Fitting a nanobody to a helical site on a bacterial aldolase

A surface that mixes greasy and charged groups poses a chemical problem: a binder must cover the greasy parts without stranding a charge away from water. The target, 2,4-dihydroxyhept-2-ene-1,7-dioic acid aldolase from Gammaproteobacteria, presents such a surface to a 126-residue nanobody. All structures and binding effects here are computed from modelled interfaces rather than measured.

Target sequence: MFQAQTTVQAQKADKYIKTLAKHFSKKVTVENNEGVSKIIFSMGTCKMTLNNDTISLHCESSHQDGLEVVKDIISSHLIMLKELRSISIEWQDEMLIKD

Starting nanobody: QVQLVESGGGLVQAGGSLRLSCAASGNIHNIYIVGWYRQTPGSQRELVATITIDYPTYAGNTNYVDSVKGRFTISGDNAKNTVYLQMSSLKPEDTAVYYCNLDQLFGGTDEFYDYWGQGTQVTVSS

In silico complex, binder last:
Amino acid sequence: MFQAQTTVQAQKADKYIKTLAKHFSKKVTVENNEGVSKIIFSMGTCKMTLNNDTISLHCESSHQDGLEVVKDIISSHLIMLKELRSISIEWQDEMLIKD
Amino acid sequence: QVQLVESGGGLVQAGGSLRLSCAASGNIHNIYIVGWYRQTPGSQRELVATITIDYPTYAGNTNYVDSVKGRFTISGDNAKNTVYLQMSSLKPEDTAVYYCNLDQLFGGTDEFYDYWGQGTQVTVSS
Repeated sequence: MFQAQTTVQAQKADKYIKTLAKHFSKKVTVENNEGVSKIIFSMGTCKMTLNNDTISLHCESSHQDGLEVVKDIISSHLIMLKELRSISIEWQDEMLIKD
Repeated sequence: QVQLVESGGGLVQAGGSLRLSCAASGNIHNIYIVGWYRQTPGSQRELVATITIDYPTYAGNTNYVDSVKGRFTISGDNAKNTVYLQMSSLKPEDTAVYYCNLDQLFGGTDEFYDYWGQGTQVTVSS
């Protein structure tokens, strides 16, 4: 399993997570459980978690190429939001599953 | 309000090429994402490719699903509000209705609006 994590900060972080979850739910399955929104794409997943004004993002895929697609879809949507337009999103990638 | 019109579909032999166009009209902002999706009867739509448009700084960041990498190219023409999908080395498995999708924020808000075209049929014969 290939993984990547990042965090972004926004005063409207709660609103941003809700608007992202709502948007993606029109296209793909989104599961909302106990403060975690999980977006399920065909090539991988992204979990969004709110901690005060911080959005934590955790992407997973069974393939490295799928992980890159998920990261880019999420990053492209994040940078459209007013507070995040000028940020550079830095992902920390990790493979937790043996080859 | 945004309207999307796909064109360029048709019948082509395996190994051939087609160029799809997605022309957007209406209230188009300077940053938006266009995706091409495809669907066969009885299946869910699947993503094919995406491009992010950020006019005037435009970078054109693109993504492709594995099944089309190296064969399909997505590109944009900001002057025409049009996104293209150049499809090469077509296979019978590429047969589907192709839809374009546009994501942008509703002006002055943090709400995403997504728009879909009516679709264009691509048929690849063996």

Each mutant is built on the running best, initially this nanobody, and compared with it. Mutations are always in the binder, whose binding loops are CDR1, CDR2 and CDR3.

The first mutation is Ile33 to Leu in CDR1, where isoleucine rests against target Ser76, His77 and Met80. Carrying it, the binder is predicted to bind far better, and this mutant becomes the running best. Leucine only grazes those residues and target Ile73, so the contacts do not explain the gain.

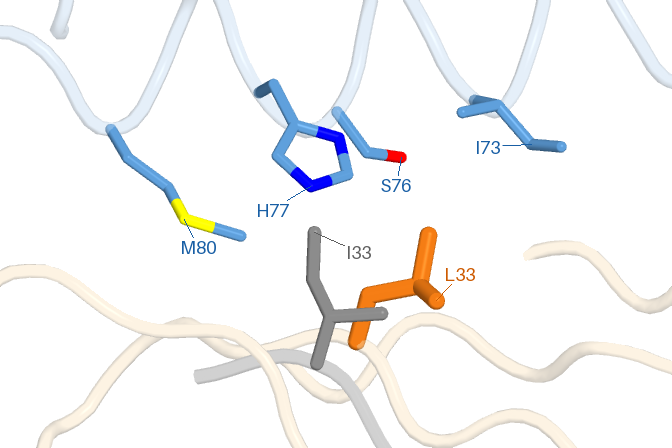
Ile33 to Leu, with the old side chain gray, the new one orange, and target Ile73, Ser76, His77 and Met80 blue. Each close-up shows one of several predicted models, with close polar atoms joined by dashes; a bond that most other predictions lack is treated as absent in the text.

The next mutant combines Asp110 to Gly, Phe112 to Ser, Tyr113 to Ser and Asp114 to Ile in CDR3. Asp110 forms salt bridges with target Lys12 and Lys15, while Phe112 nestles among target Thr19, Leu20, His23, His77, Met80 and Leu81. Tyr113 brushes target His23 and Lys26, and Asp114 pairs with that lysine.

As a result of these mutations, predicted affinity decreases. Gly110 and Ser112 make no lasting contact, Ser113 skims target His23, and Ile114 lies against target His23, Lys26 and Lys27. Lost charge pairing and aromatic packing probably outweigh the hydrogen bonds gained elsewhere, though no single mutation can be blamed.

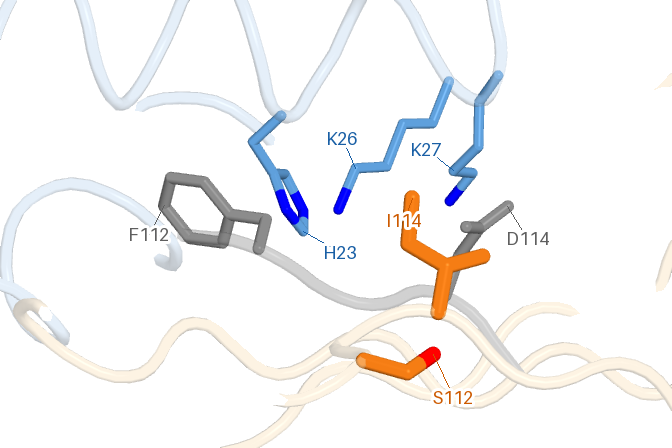
Phe112 to Ser and Asp114 to Ile near target His23, Lys26 and Lys27, with the old binder laid onto the new pose.

Tyr32 to Ile changes a CDR1 residue that only brushes target Met80. The model output is impaired binding to the target. Isoleucine settles against target Ser76, His77 and Met80, but binder Ile31 loses its hold on target Ile79 and Met80, and binder Thr52 its hydrogen bond to target Ser76. The new contacts seem to come at the expense of more useful ones.

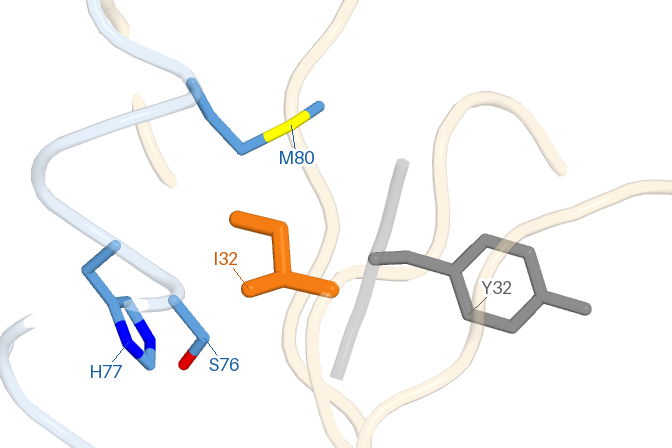
Tyr32 to Ile beside target Ser76, His77 and Met80.

Phe112 to Gly removes the ring seated between the target helices bearing His23 and His77. Predicted binding goes down sharply. Glycine scarcely reaches target His23 and Lys26, the binder shifts, and its Asp110 loses its salt bridges. The ring thus appears to position the surrounding loop as well as fill a pocket.

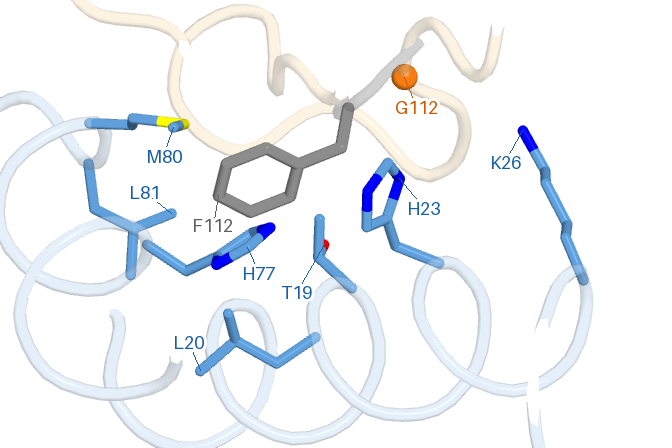
Phe112 to Gly among target Thr19, Leu20, His23, Lys26, His77, Met80 and Leu81.

Phe112 to Met offers the same pocket a flexible hydrophobic chain in place of the ring. When it is applied, binding is expected to weaken greatly. Methionine still meets target Leu20, His23, His77 and Met80 but misses Thr19 and Leu81. Greasiness alone seems insufficient, perhaps because a flat, rigid ring better spans the pocket and suits its histidines.

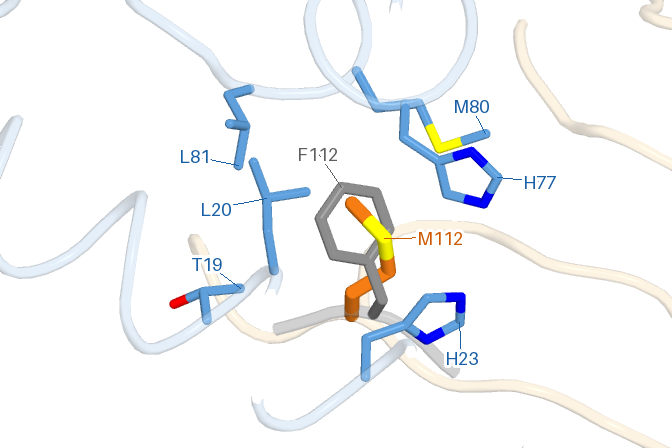
Phe112 to Met among target Thr19, Leu20, His23, His77, Met80 and Leu81.

Asp110 to Leu replaces the acid that pairs with target Lys12 and Lys15, leans on Tyr16 and makes a backbone hydrogen bond to Thr19. Carrying leucine, the binder is greatly impaired in predicted binding relative to the running best. Leucine touches target Lys15 and Tyr16, but the salt bridges and hydrogen bond vanish. This lysine-rich edge probably calls for a negative charge.

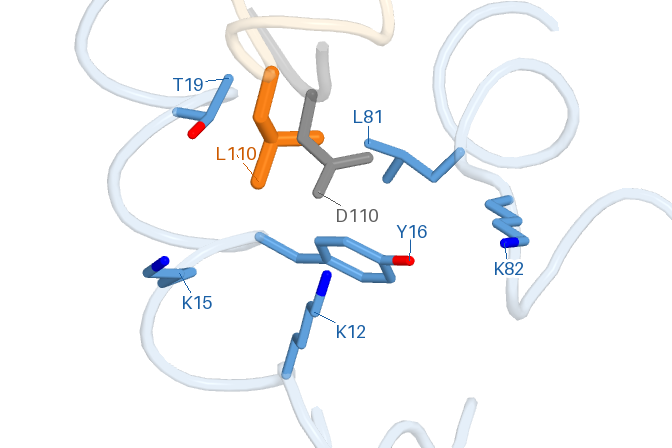
Asp110 to Leu near target Lys12, Lys15, Tyr16 and Thr19.

Tyr32 to Lys returns to the CDR1 residue at the fringe of target Met80. As a result, computed affinity decreases steeply. Lysine finds no stable partner, so direct contacts explain little. Since isoleucine also fares worse here, the tyrosine may help shape its own loop.

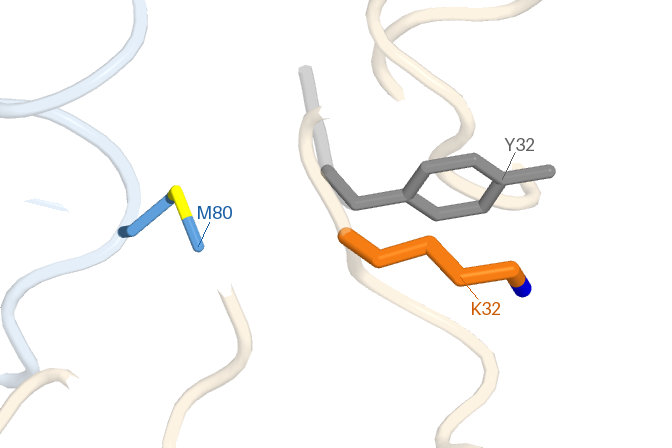
Tyr32 to Lys near target Met80.

Another mutant joins Leu33 to Met, Asp103 to Asn, Asp110 to Gln and Phe112 to Ile. Asp103, in CDR3, hydrogen-bonds to target His23 and His77 and forms a salt bridge with target Lys27. Leu33 grazes the target's Ser76 helix, Asp110 holds its lysine partners and Phe112 fills the pocket.

The model output is severely impaired binding, with no reliable placement of the binder from which to read contacts. Neutralizing both acids while removing the ring plausibly strips away too much, but the effects cannot be separated.

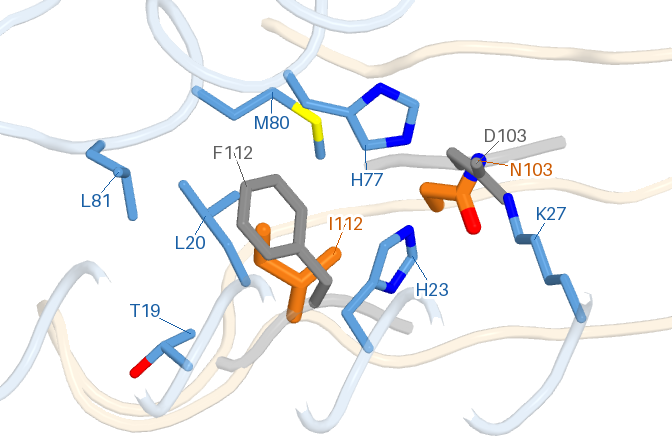
Phe112 to Ile and Asp103 to Asn with target Leu20, His23, Lys27, His77 and Met80.

Asp103 to Arg reverses the charge facing target His23, His77 and Lys27. What happens to predicted binding is that it drops steeply. The model settles on no trustworthy arrangement. A long, positive side chain would probably crowd the histidines and repel the lysine.

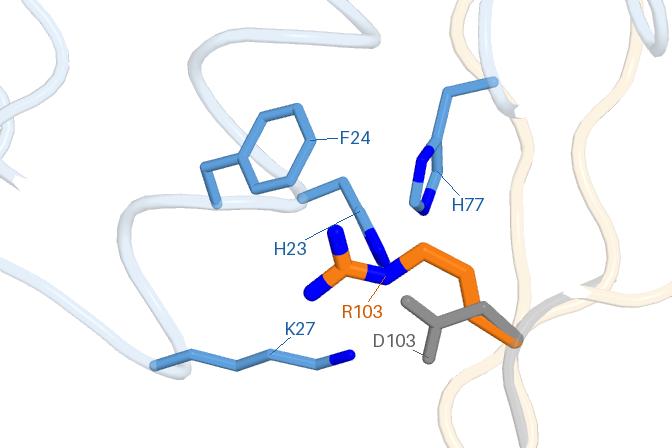
Asp103 to Arg, laid onto the earlier design's pose, with target His23, Phe24, Lys27 and His77.

Asp54 to Asn in CDR2 comes together with Leu105 to Tyr, Gly107 to Phe and Asp110 to Glu in CDR3. Asp54 and Gly107 have no regular partners, Leu105 lies on target Met80 and Leu81, and Asp110 pairs with target Lys12 and Lys15. When these mutations are applied, modelled binding strengthens, and all four pass into the running best.

Asn54 brushes target Ile79, Tyr105 keeps leucine's partners, Phe107 reaches target Lys82 and Arg85, and Glu110 preserves the salt bridges. Rings can lie along the hydrocarbon stems of basic side chains, so the gain may reflect added packing with charge pairing intact, although no mutation is tested alone.

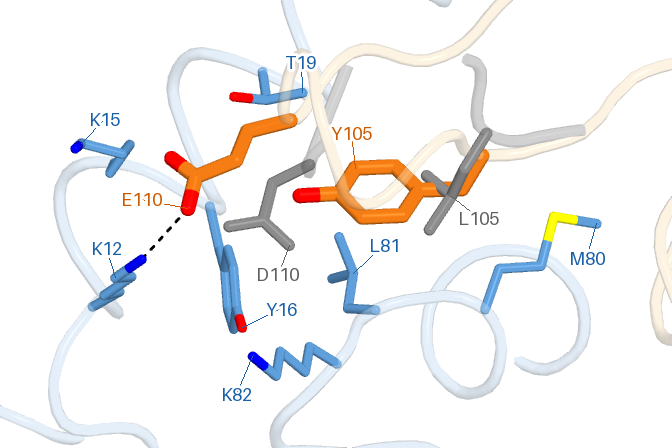
Asp110 to Glu and Leu105 to Tyr with target Lys12, Lys15, Met80 and Leu81.

Next come Ile31 to Val, Tyr105 to Trp, Phe112 to Leu and Tyr113 to Leu. Ile31 covers target Ile79 and Met80, Tyr105 covers target Met80 and Leu81, and Tyr113 skims target His23. Phe112 fills its pocket, here with a backbone hydrogen bond to target Lys26.

Carrying this set, the binder is predicted to bind far worse than the running best, and its position becomes uncertain. The earlier single mutations make the loss of Phe112 a likely contributor, though the other changes may matter too.

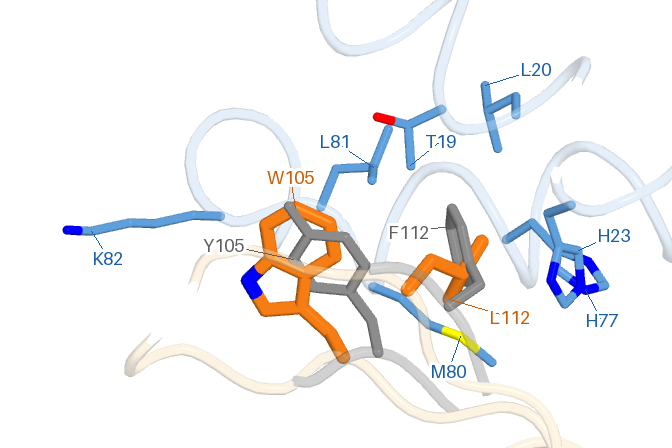
Phe112 to Leu and Tyr105 to Trp with target Leu20, His23, His77, Met80 and Leu81.

Asn101 to Lys, Asp103 to Ala, Phe112 to Trp and Tyr113 to Lys all alter CDR3. Asn101 hydrogen-bonds to target Lys27 and Asp103 pairs with it, while Asp103, Phe112 and, faintly, Tyr113 meet target His23. As a result of these mutations, predicted affinity decreases greatly, and no dependable complex emerges. Added positive charge near the target's lysines and an oversized ring are both possible causes.

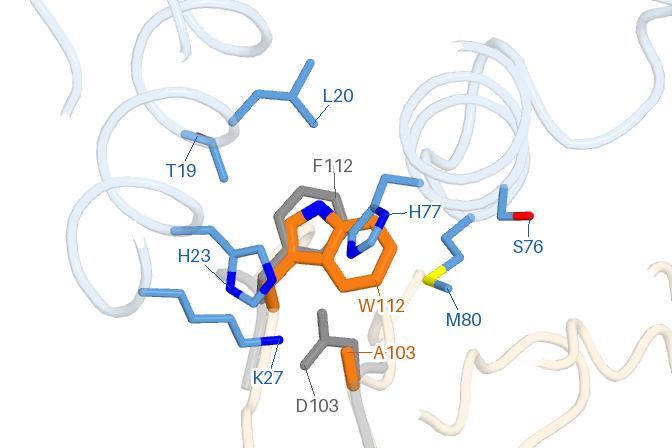
Phe112 to Trp and Asp103 to Ala, laid onto the earlier design's pose, with target Leu20, His23, Lys27, His77 and Met80.

Asp114 to Ser changes a CDR3 acid that presses on target His23 and Lys27 and forms a salt bridge with Lys26. The model output is improved binding, making this mutant the running best. Serine only grazes target His23 and Lys27, so its contacts offer no clear explanation. An exposed salt bridge may repay little of the cost of pulling water away from its charges.

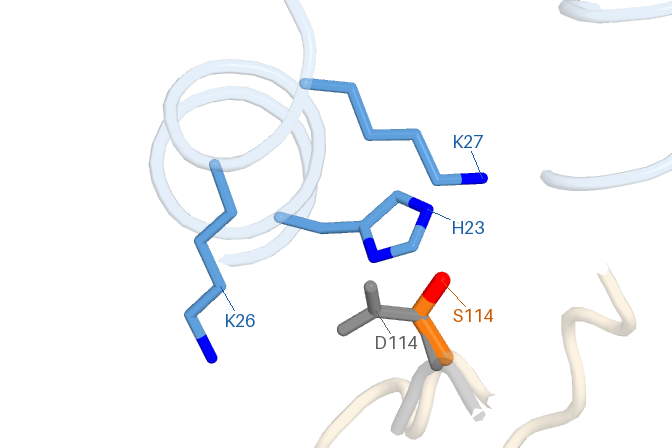
Asp114 to Ser beside target His23, Lys26 and Lys27.

The following mutant carries Ile31 to Asp, Thr52 to Tyr, Tyr105 to Trp and Phe112 to Tyr. Thr52, in CDR2, hydrogen-bonds to target Asp72 and Ser76, while the other three surround target Met80. Predicted binding goes down a long way, and the binder cannot be placed with confidence. A charge on a greasy patch and extra bulk in snug positions could each contribute.

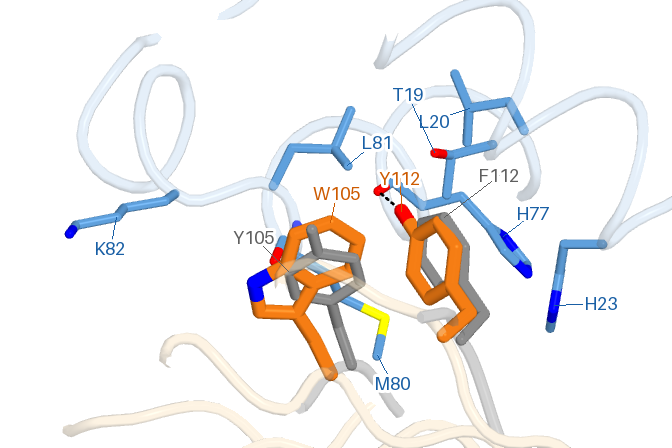
Phe112 to Tyr and Tyr105 to Trp with target Leu20, His23, His77, Met80 and Leu81.

Asp103 to Tyr puts a neutral ring where the acid engages target His23, His77 and Lys27. When it is applied, binding is expected to weaken severely. No convincing bound arrangement appears. Together with the arginine result, this suggests a need for a short acid, although size and charge are not tested separately.

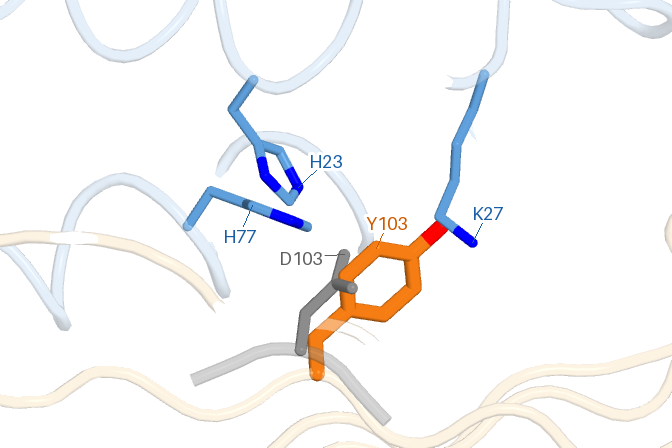
Asp103 to Tyr with target His23, Lys27 and His77.

Ile31 to Leu moves a branch on the CDR1 side chain covering target Ile79 and Met80. Carrying it, the binder is essentially unchanged in predicted binding, and the running best keeps isoleucine. Leucine covers the same residues, suggesting that either hydrophobic shape serves.

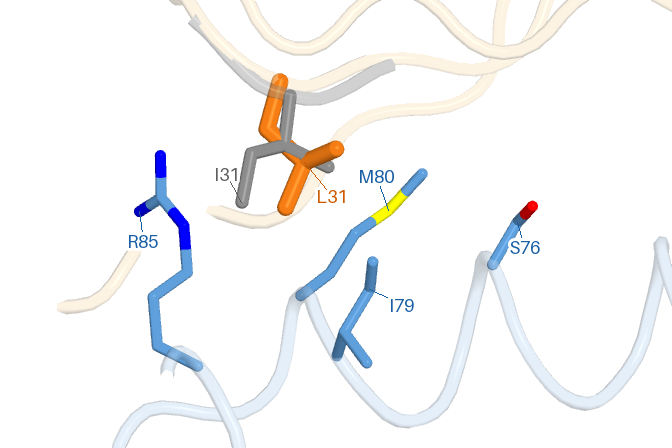
Ile31 to Leu near target Ser76, Ile79, Met80 and Arg85.

The overall best design carries Ile33 to Leu, Asp54 to Asn, Leu105 to Tyr, Gly107 to Phe, Asp110 to Glu and Asp114 to Ser. It is predicted to bind far better than the start, through a confidently modelled interface.

Final sequence: QVQLVESGGGLVQAGGSLRLSCAASGNIHNIYLVGWYRQTPGSQRELVATITINYPTYAGNTNYVDSVKGRFTISGDNAKNTVYLQMSSLKPEDTAVYYCNLDQYFFGTEEFYSYWGQGTQVTVSS

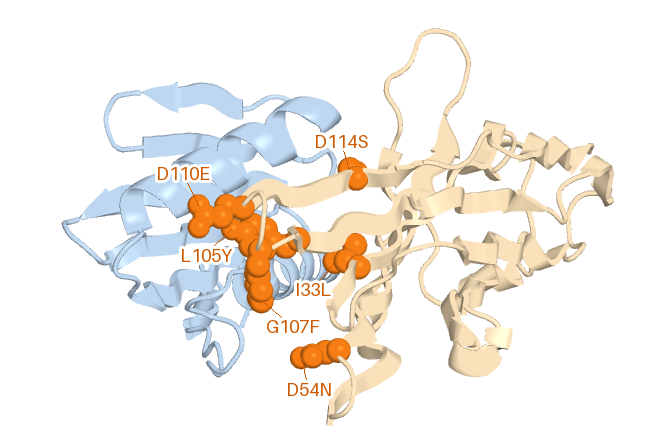
The whole final complex, with the target pale blue, the binder pale orange and side chains that differ from the start as orange spheres.

Against this target, the predictions favor a binder centered on Phe112, in the pocket between the helices, and Asp103, facing target His23, His77 and Lys27. They favor an acid at binder position 110 for target Lys12 and Lys15, isoleucine or leucine at 31 for target Ile79 and Met80, and leucine at 33, tyrosine at 32 and serine at 114. Rings at 105 and 107, reaching from target Met80 to Arg85, are supported only as part of a group. The binder's small polar Thr52 and Asn101 retain hydrogen bonds, though neither is tested alone.

The predictions argue against replacing the Phe112 ring or Tyr32, placing bulk or positive charge at 103, and removing the charge at 110. They also caution against judging a mutation by its own contacts, since a residue can touch more of the target while its neighbors lose their grip.